Antibody variants against a carrier domain-containing protein

How does an antibody hold a surface that is partly oily and partly charged? This site, on a carrier domain-containing protein from Verrucomicrobiales, mixes flexible methionines with acidic and other polar side chains across helices and loops. Nonpolar groups benefit from being covered, while polar groups need new partners for any water they lose.

All structures and binding outcomes described here are computed predictions, not measurements.

Target sequence: MPQAPITPDSVIELLTSEHILEPQEPIAPDTDLFTLGLDSMAMMQLLLQIEERFRLSVSPAEMTRDRFATAGALASFLGEKRRLAA

Starting antibody Fv: VH: EVQLVESGGGLVQPGRSLRLSCTASGFTLSDYIMSWVRQAPGKGLEWVAEIASFFGDGHTEYAESVKGRFTISRDDSKSIVYLQMNSLRTEDTALYYCTRTDIDRSYVVKYIYFYMAVWGKGTTVTVSS VL: DIQMTQSPSSVSASVGDRVTITCRASQSIRKWLNWYQQKPGKAPKLLIYAASTLQSGVPSRFSGSGSGTDFTLTISSLQPEDFASYFCQQRKILPVTFGGGTKVEME

Predicted starting complex, target first:
Amino acid sequence: MPQAPITPDSVIELLTSEHILEPQEPIAPDTDLFTLGLDSMAMMQLLLQIEERFRLSVSPAEMTRDRFATAGALASFLGEKRRLAA
Amino acid sequence: EVQLVESGGGLVQPGRSLRLSCTASGFTLSDYIMSWVRQAPGKGLEWVAEIASFFGDGHTEYAESVKGRFTISRDDSKSIVYLQMNSLRTEDTALYYCTRTDIDRSYVVKYIYFYMAVWGKGTTVTVSS
Amino acid sequence: DIQMTQSPSSVSASVGDRVTITCRASQSIRKWLNWYQQKPGKAPKLLIYAASTLQSGVPSRFSGSGSGTDFTLTISSLQPEDFASYFCQQRKILPVTFGGGTKVEME
């Protein structure tokens, strides 16, 4: 069964359509998400939406600031995680 | 039984330091967001700081009024949350509560909701000359 | 920061009265609003989370409604134990902010 693609654009769409972040300008793949308000609560919301949309569970041990700093980094991490689960 | 007990409050002069402790029992501390909330005499509630278990060493957030002066930390092996308060000011005078933030994920919900379900009785900090 | 404006600051009421407390957010918080009760000398107690979900053990005379910026806590028939202060709290964006409180006191 084909799975939803994990790209910087699909991560950006997830962040905005689910109101995890509400930036005044469009998010780029290299935009620093922490400066846009990716705090502890936004992180929890993001993890839920990742499970719902991408069918991936992210453990606390896997969460690093580098992996969550940008949509590009997050998409790369999730893509690799999906590949290793196959 | 889930319980939070604060200690370490007292009377101190402006510019001094104080460390509050919150001893948790009945649950695993690292599974929750832990917070400090204060209430000045006759006033409303003000969130001060919180700590979550994200990013390995704990993710901390602070109210702007205390940033740079206060540090929240935890010792999971002892089930204690700390609030180190430096450069205390008279406006820091308050009853300080430790709280545990719970989440609602028990049903099919689109979003996670956060609420402070468990509170301690508080410890009083008085900053006065 | 999101400001939470709570009204009225106090209300005098009798047992059996319907009491309504309002809370307004300075920007949309969708349904990320909680209500707490605080009796003198006691810590706050959670009543309602997610604008309208009653916490376990809270009597059904308490109800919450609203979404976006305008929220209401209603006590359908005030009981003697309900004389207390009530606070709303937003928990959508840090810093966590509370309303200024509403004191419900005996007429």

Binder residues carry H: for the heavy chain or L: for the light chain, and target residues have no prefix. Numbering runs sequentially along each chain. Each variant is built on the running best and compared with it, beginning with the starting design, which cannot be placed reliably on the target.

1. What would you expect H:Y111R + L:I93R to do to binding? Probably strengthen it, according to the prediction. The antibody now takes a defined position, with H:R111 in CDR-H3 forming a salt bridge to E18. L:R93 in CDR-L3 only skims the target, near E22 and D39 among others. Positive charge plausibly suits this acidic neighbourhood, though neither substitution is tested alone. This variant becomes the running best.

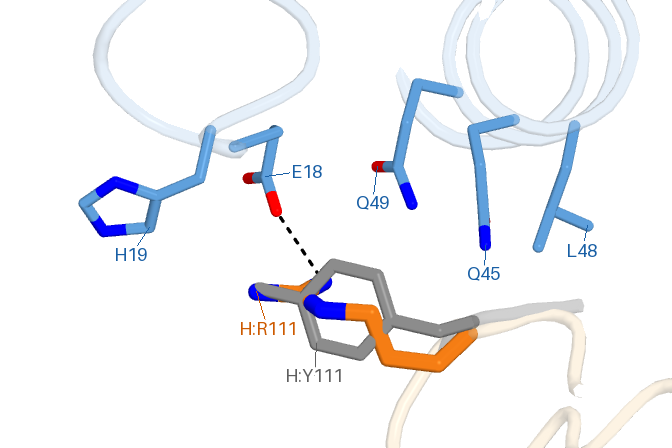
H:Y111R near E18, Q45 and L48, with the old side chain gray, the new one orange and target residues blue. The close-ups each come from a single predicted structure, whose polar contacts are dashed; the text follows the consensus of the predictions, so the two can differ.

2. With H:R111H + L:L94I, would the complex be more or less stable? About equally stable, as modelled. Histidine gives up the E18 salt bridge and merely brushes Q45 and L48. In CDR-L3, L:I94 keeps leucine's backbone hydrogen bond to D39 and its packing against D39 and M41. The links from H:H59 to R65 and from H:K110 to E52 also go, suggesting that these polar contacts are dispensable. The running best stands.

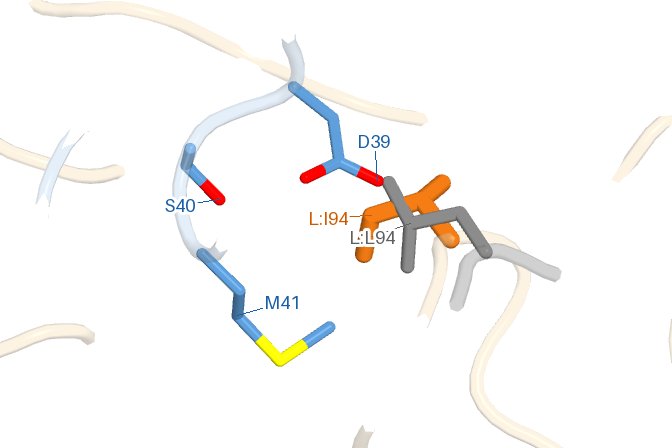
L:L94I beside D39, S40 and M41.

3. What's the verdict on H:R111D + L:L94I? Neutral, with predicted binding about the same. Aspartate trades the E18 salt bridge for a hydrogen bond to Q45, L:I94 preserves leucine's contacts, and H:H59 loses its bond to R65. Since even charge reversal is tolerated here, H:111 does not appear to need a positive side chain. Neither substitution is kept.

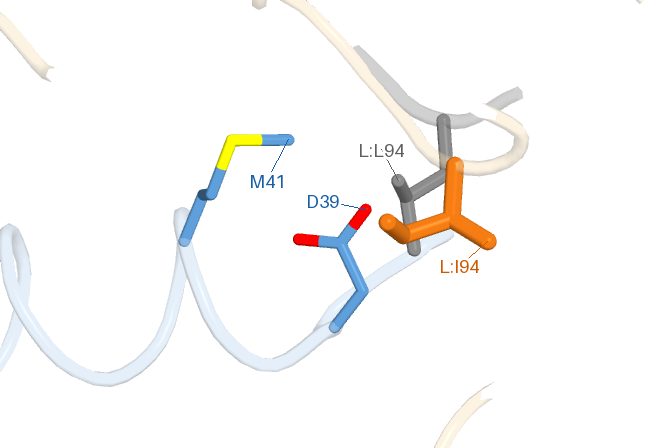
L:L94I with D39 and M41.

4. Weaker or stronger: the binder with H:F54I + L:R30S? Weaker in the prediction, and its placement becomes uncertain. In the running best, H:F54 of CDR-H2 lies against S40, M43, M44 and M63, while L:R30 of CDR-L1 touches and hydrogen-bonds to H19. Isoleucine may fit the methionines less well than a broad ring, and serine may fall short of H19, but the two effects cannot be separated. Both substitutions are dropped.

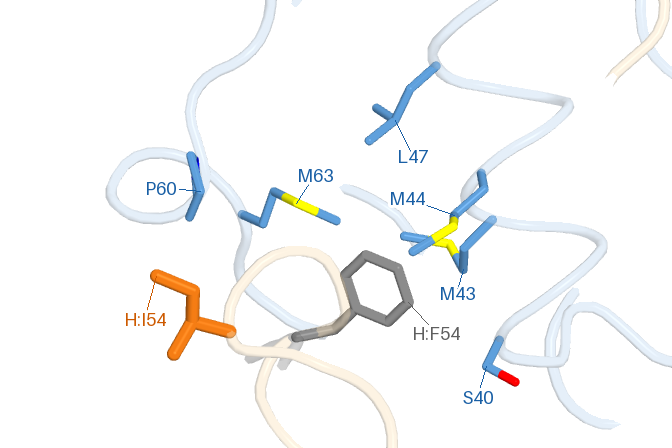
H:F54I near S40, M43, M44 and M63, with the variant laid onto the earlier design's pose.

5. What, if anything, should L:R30Y + L:L94I do to binding? They are predicted to strengthen it. L:Y30 keeps arginine's packing and hydrogen bond with H19 and adds a hydrogen bond to E22. Contacts at L:94 are unchanged, while the H:H59 bond to R65 and the H:K110 salt bridge to E52 disappear. Tyrosine seems the likelier contributor, since a ring can sit well against histidine and the earlier variants with L:L94I bring no gain. Both substitutions enter the running best.

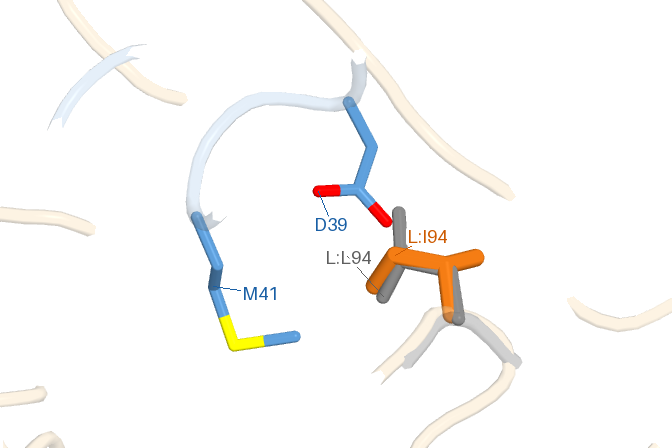
L:L94I next to D39 and M41.

6. If L:R91A goes into the binder, is the complex more or less stable? More stable, the calculation says. Alanine retains little of arginine's contact with M41, but its CDR-L3 neighbour L:V96 now meets that methionine, and H:K110 regains its salt bridge to E52. Removing a bulky, charged group from beside a nonpolar side chain may let the loop settle more comfortably. The substitution is carried forward.

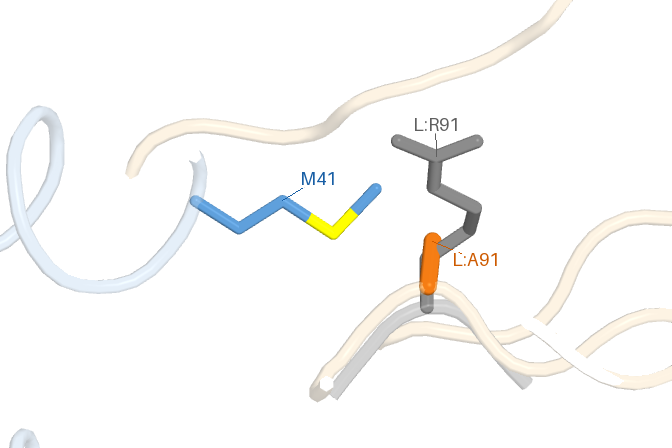
L:R91A beside M41.

7. What's the verdict on H:R111T? Neutral: computed binding is essentially unchanged. A hydrogen bond to Q45 replaces the E18 salt bridge, while H:R105 pairs with E51 and H:F114 reaches Q45. The E18 bridge thus seems either minor or easily offset. The running best keeps arginine.

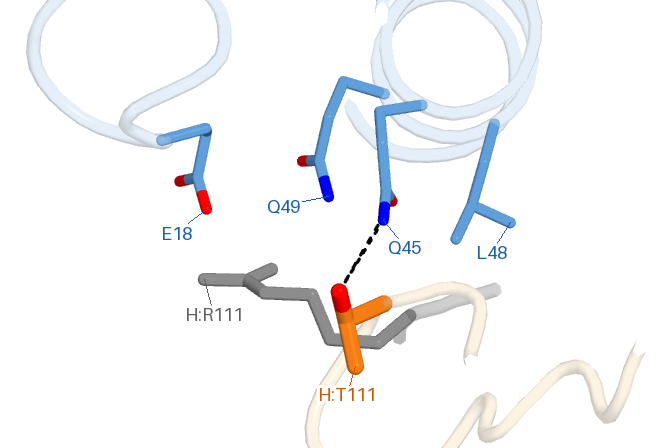
H:R111T among E18, Q45, L48 and Q49.

8. Weaker or stronger with H:F114L + L:Y30F? Neither, by prediction. In CDR-H3, H:L114 holds M41 but lets go of M44, and L:V96 slips off M41. L:F30 still rests against H19 without tyrosine's hydrogen bonds to H19 and E22, which suggests that the ring matters more than its hydroxyl. The running best is unchanged.

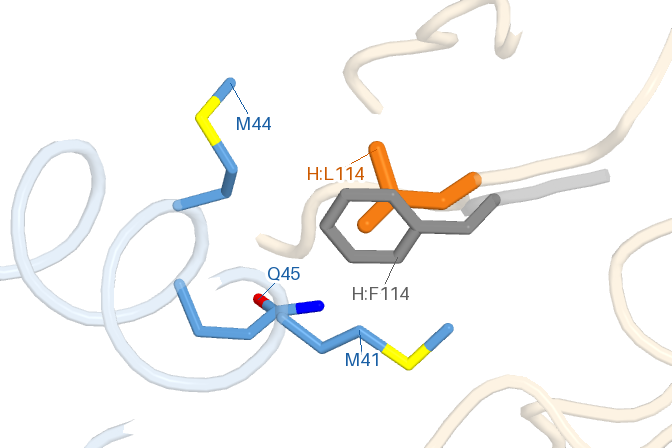
H:F114L near M41, M44 and Q45.

9. How would you expect H:F55Q + L:Q27K to affect binding? The prediction is that they weaken it. H:F55 in CDR-H2 spans F34, M43, M63, T64 and R65, whereas glutamine makes only glancing contacts. L:Q27 has just a faint contact with E22 to lose, and lysine finds no steady partner. The likelier cause is therefore the loss of a ring from a largely nonpolar patch. The variant is set aside.

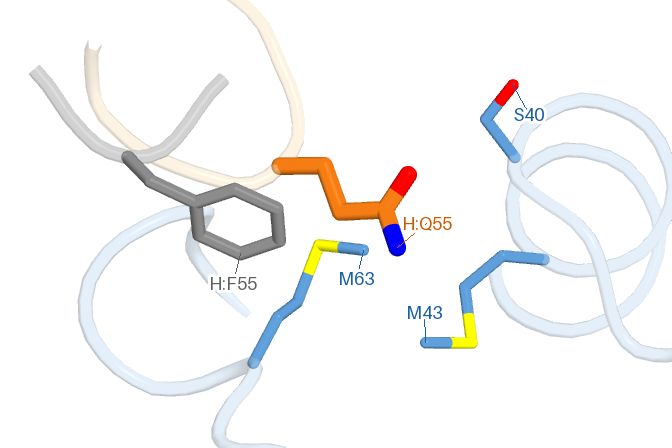
H:F55Q near S40, M43 and M63, with the old binder laid onto the new pose.

10. Would H:F55Y + H:F114Y make the complex more or less stable? Much less stable, as modelled. H:Y55 retains only M63 from phenylalanine's broad patch, while H:Y114 still covers M41 and M44. Elsewhere H:H59 meets S40, and L:Y30 loses its hydrogen bonds to H19 and E22. A hydroxyl at H:55 may be hard to bury and so shift the interface, although the one at H:114 could share the blame. Neither is kept.

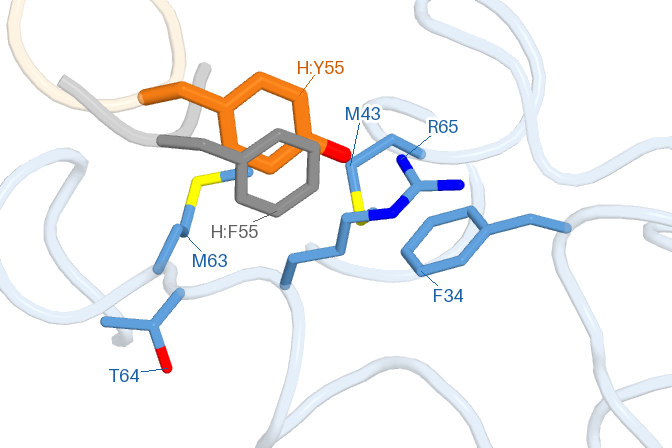
H:F55Y with F34, M43, M63, T64 and R65.

11. What's the verdict on H:R105I + L:I94L? Favourable: predicted binding improves. In CDR-H3, H:I105 leans on L48 as arginine does, but brings no charge to that nonpolar contact. Leucine returns to L:94, keeping the D39 contacts and recovering packing with M41 that isoleucine has by now lost. Either change could improve the hydrophobic fit, and both join the running best.

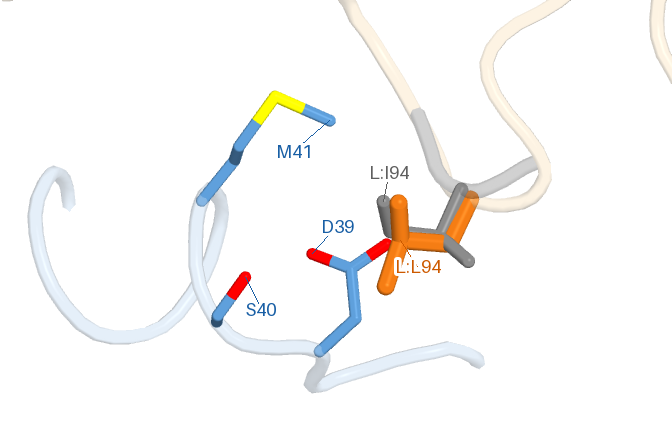
L:I94L beside D39, S40 and M41.

12. Weaker or stronger: the binder with H:I105Y + L:Y30R? Far weaker, in the computed comparison. H:Y105 stays against L48 and even adds a hydrogen bond to E52. L:R30 touches H19 but bonds to neither H19 nor E22. Because phenylalanine also lacks those bonds and is tolerated in variant 8, losing the ring or adding charge is a better explanation at L:30. The extra bulk at H:105 may also cost something. The running best stands.

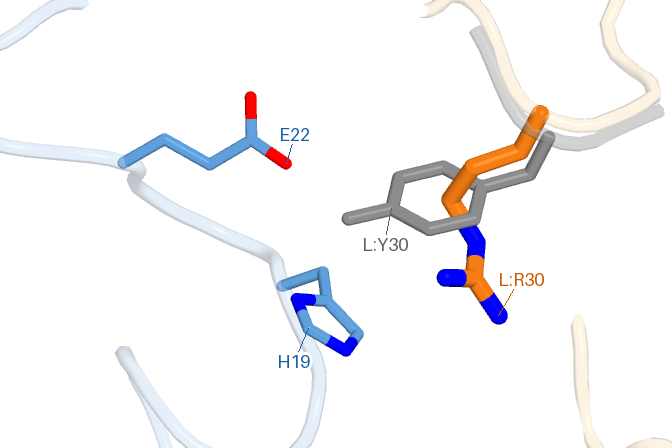
L:Y30R near H19 and E22.

13. What would H:I112T + H:F114L do to binding, if anything? Probably nothing, going by the prediction. H:T112 in CDR-H3 keeps L48 and the backbone hydrogen bond to Q45, exchanging its packing with M44 and Q45 for another bond to Q45. H:L114 covers both M41 and M44. L:L94 and L:V96 leave M41 as L:W32 closes on Q45, so gains and losses may roughly cancel. Neither substitution is adopted.

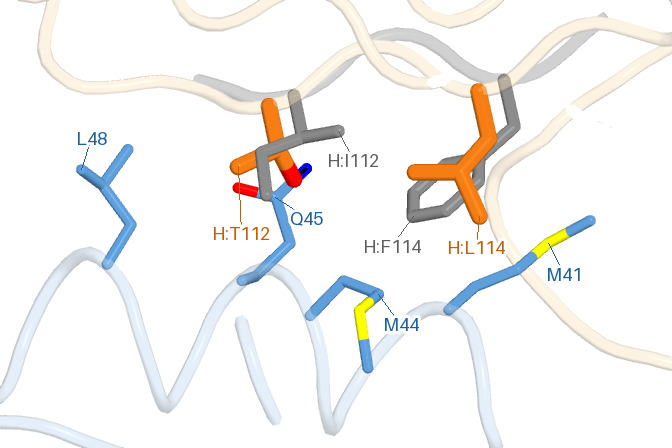
H:I112T + H:F114L with M41, M44, Q45 and L48.

14. With H:A52V + L:W32F, is the complex more or less stable? It is predicted to be more stable. H:V52 in CDR-H2 just reaches S40, where alanine has no steady contact, and either ring at L:32 in CDR-L1 only grazes Q45. L:K92 swaps its E22 salt bridge for a hydrogen bond to the backbone of H19. These small shifts do not clearly explain the gain. Both substitutions are carried forward.

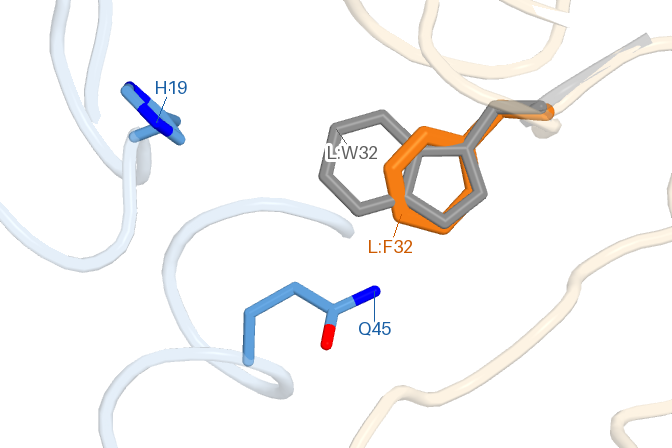
L:W32F near H19 and Q45.

15. What's the verdict on H:I112V + H:F114L? Neutral, with similar modelled binding. The smaller side chains preserve the contacts with M41, M44, Q45 and L48, suggesting some latitude in size. Elsewhere H:I33 meets M44 and L:F32 meets Q45, while L:L94 and L:V96 lose M41 and H:K110 loses its E52 salt bridge. The running best stays.

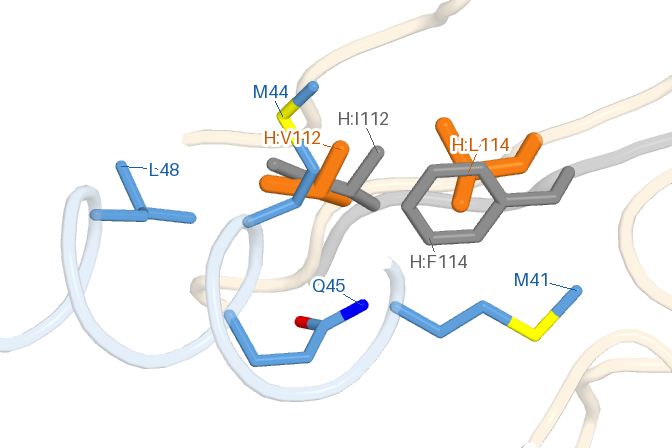
H:I112V + H:F114L beside M41, M44, Q45 and L48.

16. Weaker or stronger with H:F54Y + H:R111Y? Weaker, the prediction says. H:Y54 keeps S40, M43 and M63 but loses M44, and H:Y111 exchanges the E18 salt bridge for slight contact with Q45 and L48. L:K92 moves from H19 back to E22, and L:Y30 loses its packing with E22. Other variants shed the E18 bridge harmlessly, so the hydroxyl at H:54 or the large ring at H:111 is the more plausible cause. Both substitutions are dropped.

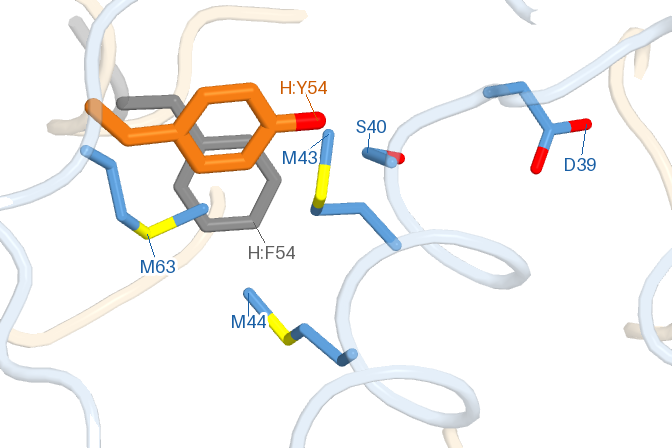
H:F54Y among S40, M43, M44 and M63.

17. What would you expect L:L94T to do to binding? Little or nothing, as computed. Threonine keeps the backbone hydrogen bond and packing with D39 and adds a side-chain bond to it, but both this position and L:V96 lose M41. H:R111 gains a bond to the E18 backbone, and L:K92 a salt bridge to E22. The new polar contacts may offset the lost packing. Leucine is retained.

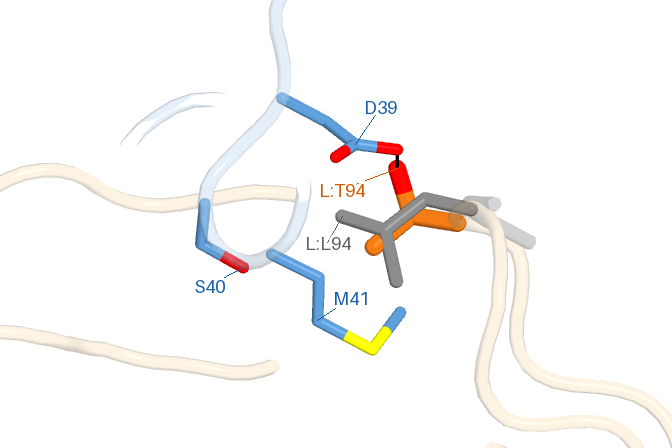
L:L94T with D39, S40 and M41.

The best design overall is variant 14, which is predicted to bind far better than the start and has a confidently modelled interface. It carries H:A52V + H:R105I + H:Y111R + L:R30Y + L:W32F + L:R91A + L:I93R.

Final sequence: VH: EVQLVESGGGLVQPGRSLRLSCTASGFTLSDYIMSWVRQAPGKGLEWVAEIVSFFGDGHTEYAESVKGRFTISRDDSKSIVYLQMNSLRTEDTALYYCTRTDIDISYVVKRIYFYMAVWGKGTTVTVSS VL: DIQMTQSPSSVSASVGDRVTITCRASQSIYKFLNWYQQKPGKAPKLLIYAASTLQSGVPSRFSGSGSGTDFTLTISSLQPEDFASYFCQQAKRLPVTFGGGTKVEME

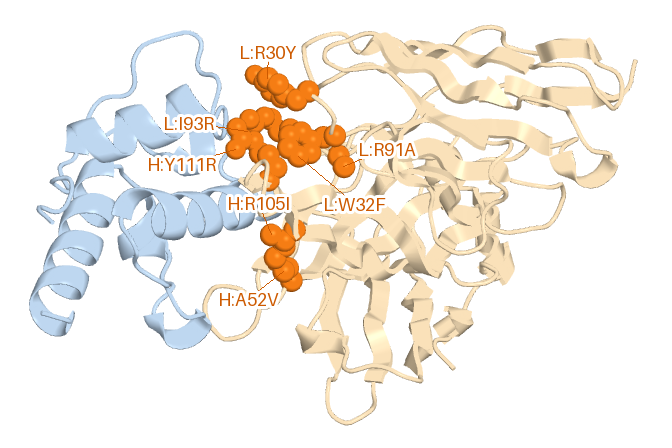
The whole final complex, with the target pale blue, the binder pale orange and the side chains that differ from the start as orange spheres.

What, then, does this target want from a binder? The predictions favour nonpolar cover for its methionine-rich surface, with phenylalanines at H:54 and H:55 around M43 and M63. CDR-H3 extends that cover over M41, M44 and L48 through H:I103, H:I105, H:I112 and H:F114, and tolerates valine or threonine at H:112 and leucine at H:114. In the light chain, they favour an aromatic ring at L:30 against H19, a small residue at L:91 beside M41, and a backbone hydrogen bond from L:94 to D39, which leucine, isoleucine and threonine all supply. H:V52 with L:F32, and H:R111 with L:R93, are favoured as pairs.

Polar contacts complete the interface, including H:E50 with S40, H:K110 with Q49 and E52, and H:R111 with E18, though individual salt bridges appear replaceable. The predictions argue against arginine at L:91 and, less directly because the substitutions come in pairs, against arginine or serine at L:30, tyrosine at H:105, H:111 or H:114, and replacing either CDR-H2 phenylalanine, even with tyrosine.